Q: The target is a bacterial cupin domain-containing protein.

Target sequence: MYQLINTIKPKEIVSGFTARFIHTDNFTIAYVTIKAGAELPEHAHVHEQVTQVTEGELELTINGKTTVFKPGMVAVIASNVKHSGKALTHCKVTDIFCPVREDYK

Starting minibinder sequence: NAYIARLRREARALGVEFDEDGRVLNPAPGNDPLSKQINAAAEKLGFFMRKIREYSKSDSERAKAFIAFYLRESAATLKNLDELKRLAAQ

Computed backbone of the complex, before any changes:
Amino acid sequence: MYQLINTIKPKEIVSGFTARFIHTDNFTIAYVTIKAGAELPEHAHVHEQVTQVTEGELELTINGKTTVFKPGMVAVIASNVKHSGKALTHCKVTDIFCPVREDYK
Amino acid sequence: NAYIARLRREARALGVEFDEDGRVLNPAPGNDPLSKQINAAAEKLGFFMRKIREYSKSDSERAKAFIAFYLRESAATLKNLDELKRLAAQ
């Protein structure tokens, strides 16, 4: 059994951040498209997060430290760690959350 | 701020009270995992309320977008807090 990502209904997380979600029993995967210049406000959540940039350059501030993430780089964000983001270009990102992001269902 | 007033009212309905700066006035007293989760959710809601107040000082489209984001995060946190409080009452 499989699913085509392009058939998943997109949801806007914040202006310029559009995500398609896959939820399992234990984790959530988000396939995110981000407009150049779009910003993700500083926040935190209980879910551990892995963020992989697959296209473009995404500036992530994690626990006060800012790094520009590019394809081939991975961010690991521990539970309840504050983070924010700014897309320097158009970006594609894959996020993994554990446990499941029930708030995105 | 109408948003903050509503969030404080909803939190109070769940037994969680905040001061005007979004700090929890009545934290759960235990050190057990459920009490810790309740306190963490309450602190997060306070953080979001402070952010909503901060961005409410501006009429920019950026500020409006961030307020909308924080309202969504707050609603999810209230739902989580409600669930935790129900578990604690069992």

A: All the structures and binding outcomes here are computed predictions, not measurements.

Q: What is the verdict on changing the binder's Asn80 to His, in helix 3?

A: Neutral, by prediction. Asn80 has no stable contact with the target, and histidine only grazes target Val46, which seems too little to matter. The starting design remains the running best.

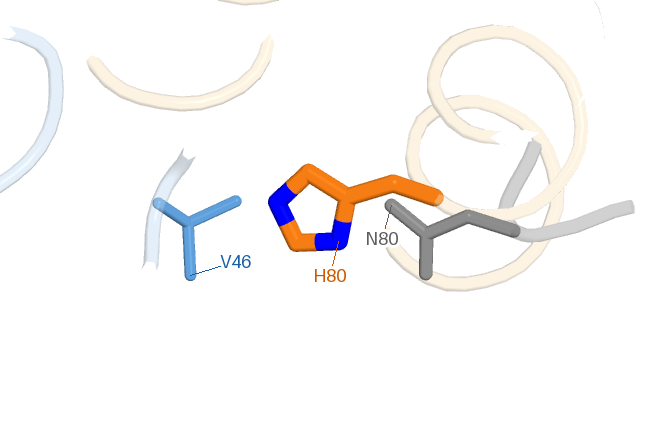
Binder Asn80 to His near target Val46, with the old side chain in gray, the new one in orange and the target in blue. Here and below, any dashes link polar atoms that lie close in one sampled model; some don't hold up in repeat predictions, and the text doesn't count them.

Q: Does Phe69 to Trp, also in helix 3, hurt or help binding?

A: It is predicted to hurt, so Phe69 stays. The phenyl ring lies against a largely nonpolar patch formed by target Ile13, Val14, Leu40, Pro41 and His43. The mutant has no reliable bound position, so its contacts are unknown, but the larger indole may fit that patch poorly.

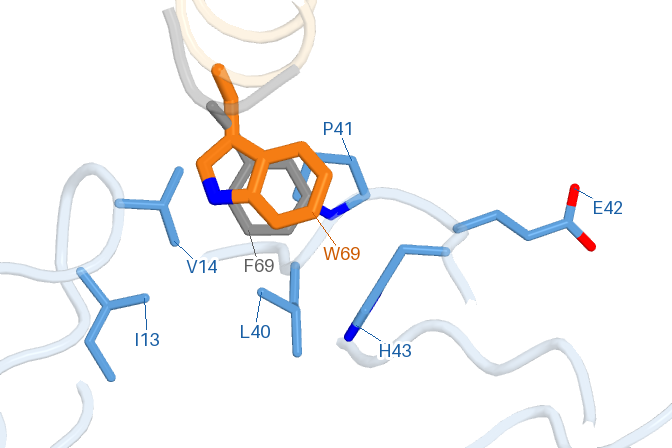
Binder Phe69 to Trp, with target Ile13, Val14 and Leu40 through His43.

Q: Would Phe69 to Tyr help or hurt the interaction?

A: Hurt, the prediction says, and the edit is dropped. Tyrosine keeps target Val14 and Pro41 but loses Ile13, Leu40 and His43. Elsewhere, binder Phe47 gains contact with target His43, while binder Tyr70 stops packing against target Glu42. The added hydroxyl may force the ring out of its snug position.

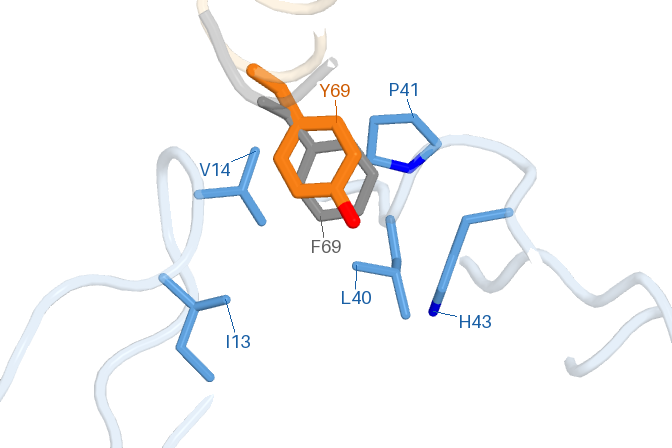
Binder Phe69 to Tyr, with target Ile13, Val14, Leu40, Pro41 and His43.

Q: And the verdict on Phe66 to Lys, a turn earlier in that helix?

A: Strongly detrimental to predicted binding, so Phe66 is kept. Its ring rests on target Glu39 and Pro41, whereas the mutant cannot be placed with confidence. Lysine might look like a partner for the glutamate, but it lacks the flat face that probably suits the proline.

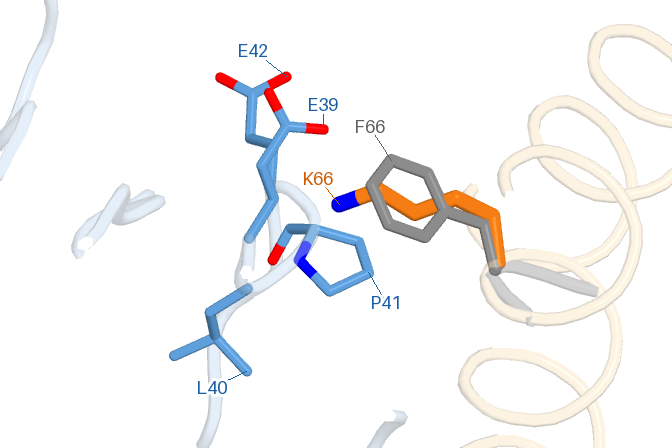
Binder Phe66 to Lys, laid onto the earlier design's pose, with target Glu39 through Glu42.

Q: Say whether Arg72 to Ile, in helix 3, hurts or helps binding.

A: Neither, as computed. Neither side chain holds a consistent contact with the target here, which may be why trading a charge for a branched hydrocarbon matters so little. The running best keeps Arg72.

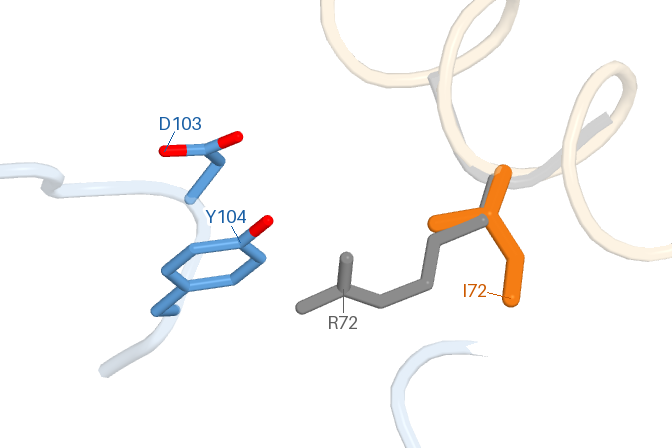
Binder Arg72 to Ile, with target Asp103 and Tyr104.

Q: Would Arg62 to Met, early in helix 3, help or hurt?

A: It is expected to hurt badly, and Arg62 stays. The arginine lies against target Glu39 and forms a salt bridge with it. With methionine, no dependable bound arrangement emerges. Methionine is long and flexible but uncharged, so the missing charge pair is the likely cause.

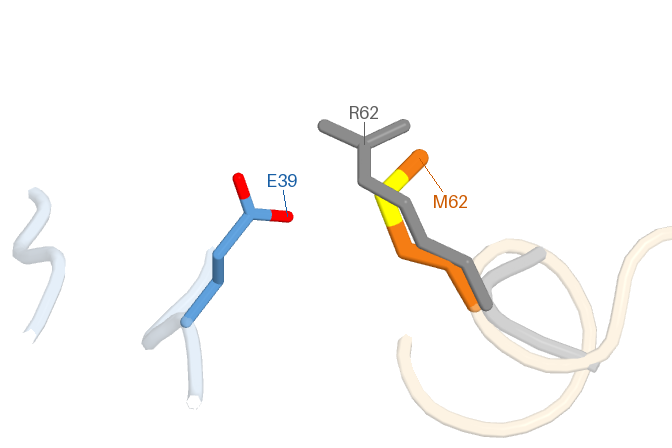
Binder Arg62 to Met, laid onto the earlier design's pose, with target Glu39.

Q: What is the verdict on Phe69 to Ile?

A: Very detrimental in the prediction, so it is not adopted. Phenylalanine spans the target patch from Ile13 and Val14 to Leu40, Pro41 and His43, while this mutant's placement is uncertain. Being hydrophobic is apparently not enough, perhaps because a short, branched side chain cannot cover what a ring does.

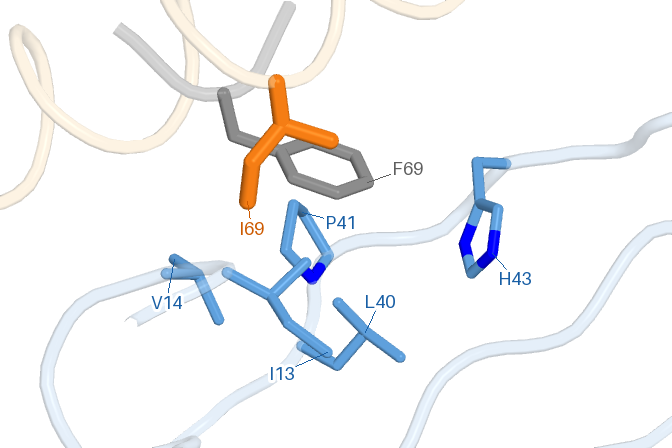
Binder Phe69 to Ile, with target Ile13, Val14, Leu40, Pro41 and His43.

Q: Does Phe66 to His hurt or help?

A: It hurts modelled binding, though less than lysine does, and Phe66 remains. Histidine keeps the packing against target Glu39 and Pro41 and even adds a hydrogen bond to Glu39. The contacts alone do not explain the loss. Possibly the new bond fails to repay the cost of taking a more polar ring out of water.

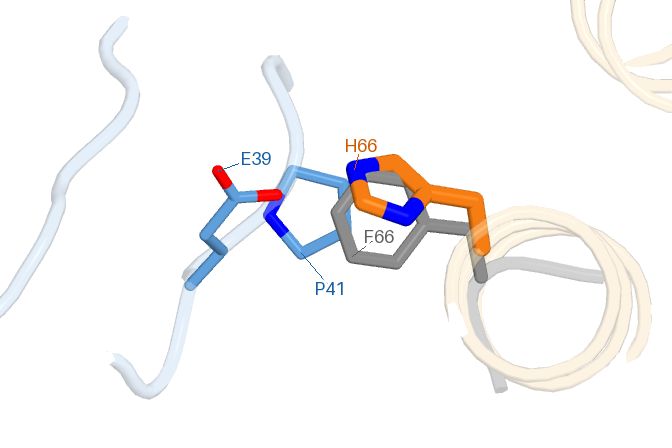
Binder Phe66 to His, with target Glu39 and Pro41.

Q: Would Tyr70 to Trp, in helix 3, help or hurt the interaction?

A: Neither, really, by prediction, so Tyr70 stays. Both side chains sit against target Pro41 and hydrogen-bond to the backbone of target Glu42. Tryptophan gives up the packing against Glu42, while binder Phe48 picks up target His43. Either aromatic hydrogen-bond donor seems able to do the job.

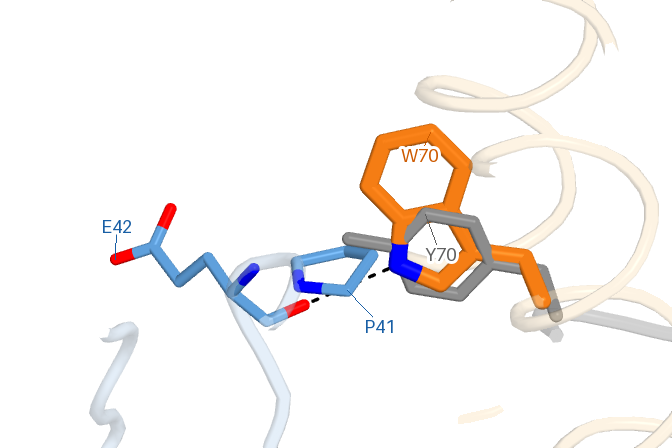
Binder Tyr70 to Trp, with target Pro41 and Glu42.

Q: Verdict on Ala65 to Asn, in helix 3?

A: Beneficial for predicted binding, and this mutant becomes the running best. Alanine only brushes target Val14 and Ser15, whereas asparagine settles against Ser15, in a loop. The longer polar side chain probably closes a gap that a methyl group leaves open.

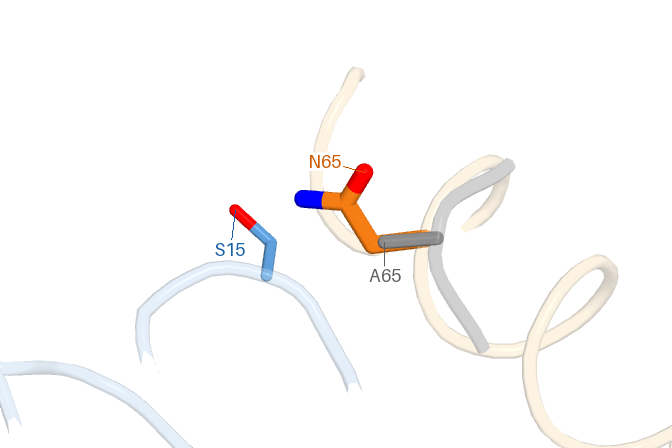
Binder Ala65 to Asn, with target Ser15.

Q: With Asn65 in place, say whether Phe66 to Trp hurts or helps.

A: It hurts computed binding severely and is discarded. Phenylalanine's fit against target Glu39 and Pro41 gives way to a complex too uncertain to read. Taken with lysine and histidine, this suggests that the site prefers a nonpolar ring of limited size.

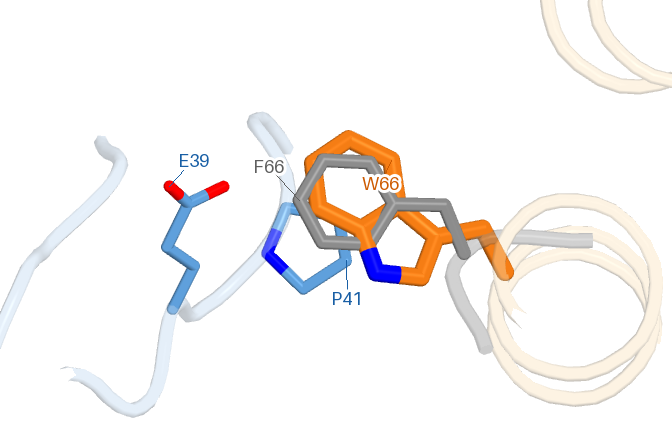
Binder Phe66 to Trp, with target Glu39 and Pro41.

Q: Would the binder's Asn80 to His help or hurt on this running best?

A: Neither, the prediction again says. This time neither asparagine nor histidine keeps any regular contact with the target, as might be expected at the fringe of an interface. Asn80 is retained.

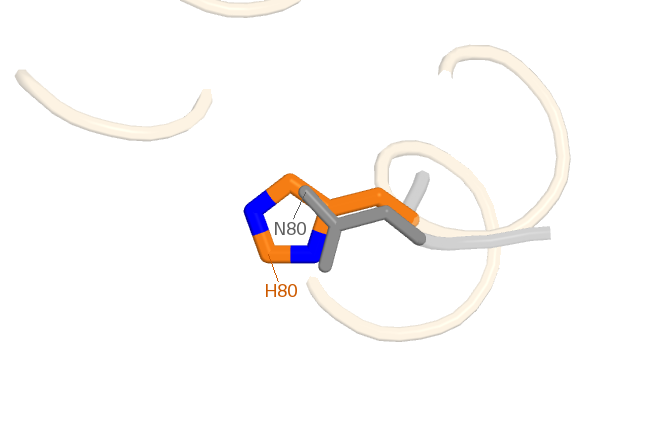
Binder Asn80 to His, with no target residue close enough to be drawn.

Q: What is the verdict on Phe69 to Glu?

A: Highly detrimental, as modelled, so Phe69 stays. In the running best its ring contacts target Val14, Leu40, Pro41 and His43, but the mutant finds no convincing seat on the target. Glutamate removes the ring and brings a charge that is presumably costly to bury among mostly nonpolar groups.

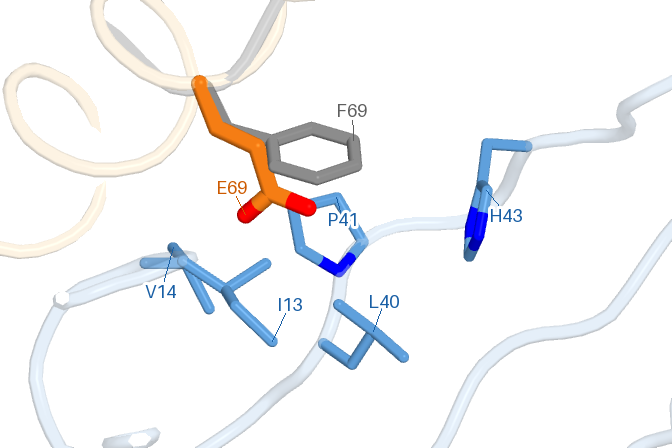
Binder Phe69 to Glu, laid onto the earlier design's pose, with target Ile13, Val14, Leu40, Pro41 and His43.

Q: Does Lys44 to Asn, in the binder's helix 2, hurt or help?

A: It helps predicted binding greatly, and Asn44 joins Asn65 in the running best. Lysine only skims target Ala44, His45 and Val46. Asparagine nestles against Ala44 and hydrogen-bonds to the target's own Asn80, so its amide plausibly anchors helix 2 to these loops.

Other contacts shift too. Binder Ala40 now meets target Asn80, binder Phe48 meets target His43, and binder Phe66 reaches target Val14. Binder Lys51 loses its salt bridge to target Glu42, and binder Arg62 loses its packing against target Glu39 while keeping the charge pair.

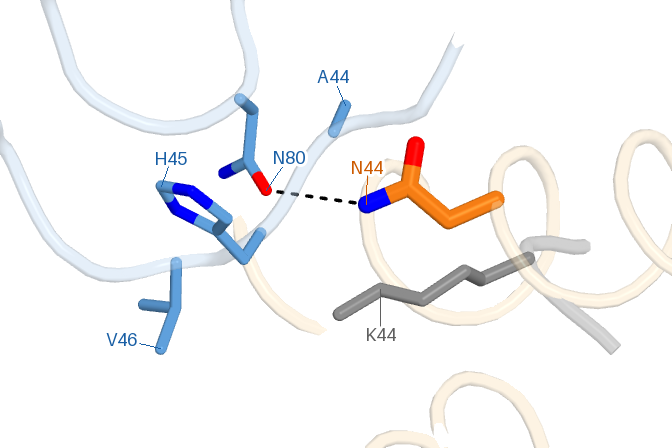
Binder Lys44 to Asn, with target Ala44, His45, Val46 and Asn80.

Q: Would Tyr70 to Arg help or hurt the interaction?

A: Hurt, and by a wide predicted margin, so Tyr70 is kept. Tyrosine lies on target Pro41 and Glu42 and bonds to the Glu42 backbone, while the mutant's binding geometry is unresolved. Arginine can donate hydrogen bonds too, so the aromatic face shared by tyrosine and tryptophan is probably what it lacks.

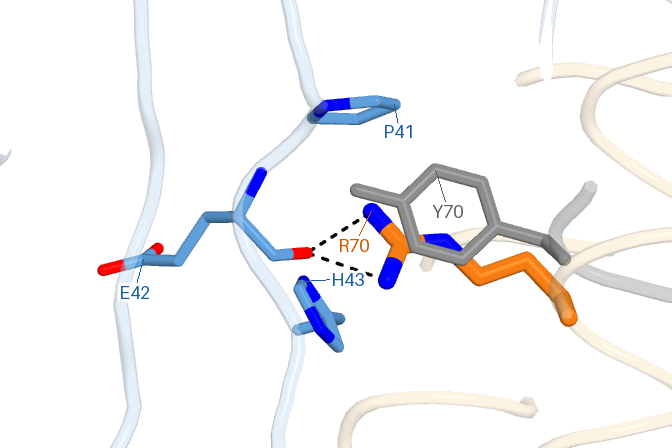
Binder Tyr70 to Arg, with target Pro41, Glu42 and His43.

Q: Verdict on the binder's Asn80 to Leu?

A: Neutral in the computation, leaving the running best unchanged. Asparagine now just reaches target Val46, and leucine makes fuller contact with it. That nonpolar pairing is chemically reasonable, but it may lie too far out on the rim to count.

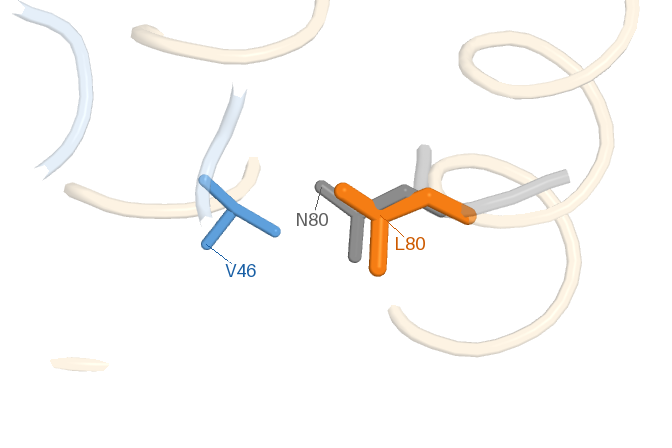
Binder Asn80 to Leu, with target Val46.

Q: Say whether Phe69 to Val hurts or helps binding.

A: It is predicted to hurt a great deal and is not kept. Valine still reaches target Val14, Leu40 and Pro41 but loses Ile13 and His43, and binder Phe66 loses target Val14. Like isoleucine, it seems too small to fill the space that the ring covers.

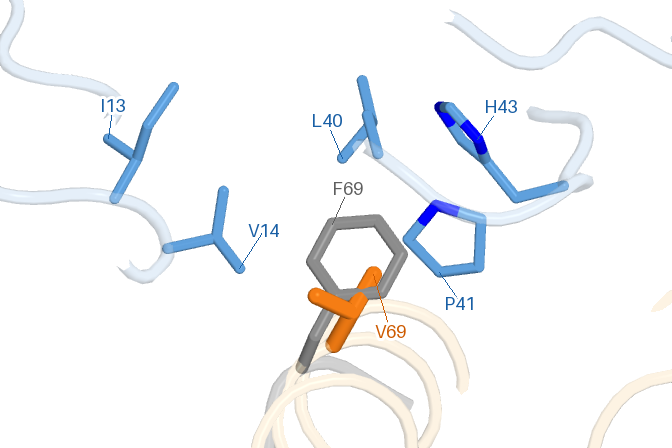
Binder Phe69 to Val, with target Ile13, Val14, Leu40, Pro41 and His43.

Q: Would the binder's Asn44 to Arg help or hurt?

A: Neither, really, as modelled, so Asn44 stays. Arginine keeps the contact with target Ala44 and the hydrogen bond to target Asn80, and extends along target His45 and Val46. Meanwhile binder Ala40 loses target Asn80, and binder Phe69 loses target Ile13. Since asparagine and arginine both make the bond that lysine lacks, it probably matters more than length or charge.

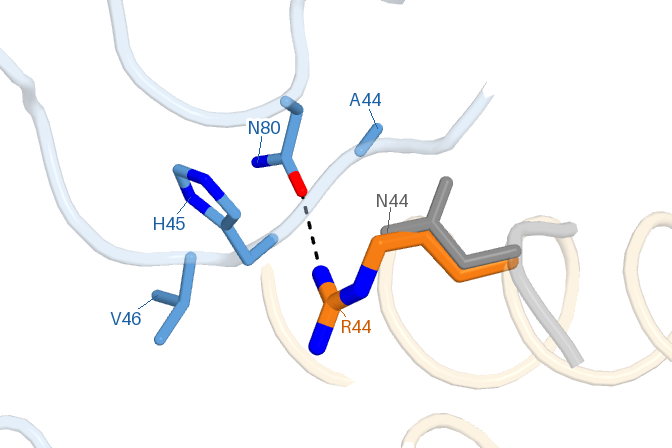
Binder Asn44 to Arg, with target Ala44, His45, Val46 and Asn80.

Q: What is the verdict on Phe48 to Glu, in helix 2?

A: Neutral for predicted binding, and Phe48 remains. The ring leans on target His43, while glutamate makes only glancing contact with target Ala44. Unlike the rings at binder positions 66 and 69, this one seems to contribute little despite touching the target.

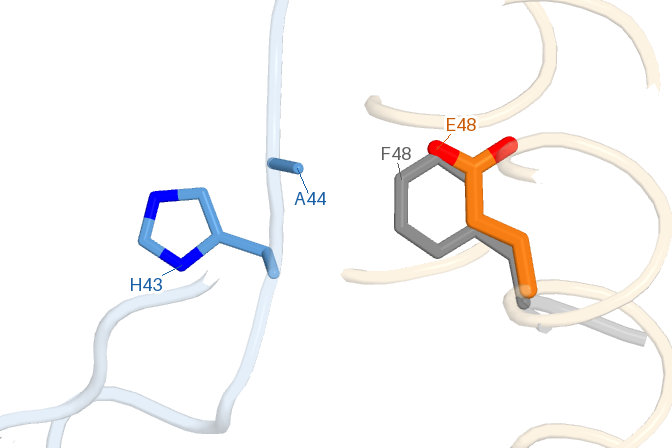
Binder Phe48 to Glu, with target His43 and Ala44.

Q: Which design comes out best overall?

A: The one carrying Ala65 to Asn and Lys44 to Asn. It is predicted to bind far better than the starting design, and its interface is modelled with confidence.

Its sequence is: NAYIARLRREARALGVEFDEDGRVLNPAPGNDPLSKQINAAAENLGFFMRKIREYSKSDSERAKNFIAFYLRESAATLKNLDELKRLAAQ

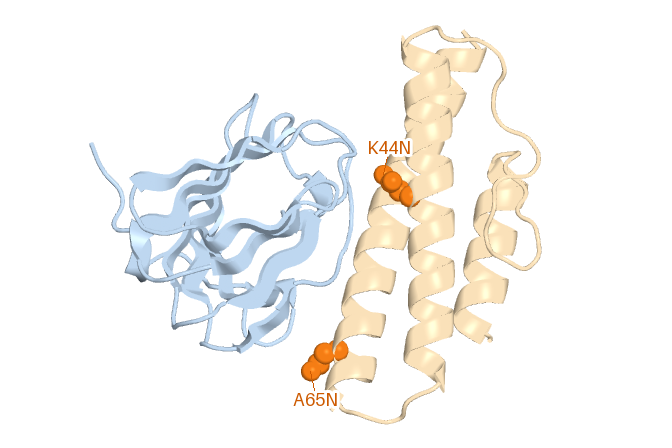
The whole final complex, with the target in pale blue, the binder in pale orange and the side chains of binder Asn44 and Asn65 as orange spheres.

Q: What does this target want from a binder?

A: The predictions favor an aromatic cluster on helix 3, gathered around target Pro41. Binder positions 66 and 69 do best with phenylalanine, which beats every larger, smaller, more polar or charged replacement tried. Position 70 suits an aromatic that can hydrogen-bond to the backbone of target Glu42, either tyrosine or tryptophan.

Around that core, they favor Arg62 pairing with target Glu39, Asn65 against target Ser15, and asparagine or arginine at binder position 44 bonding to target Asn80. In the final model, binder Arg72 also bonds to the backbone of target Ile13, and binder Glu73 pairs with target Arg101 while lying near the like-charged Asp103, but no mutant isolates the worth of those contacts.

Binder positions 48 and 80 tolerate the edits tried without any predicted gain. The changes to avoid are disturbing Phe66 or Phe69, giving up the ring at position 70 and removing the charge at position 62.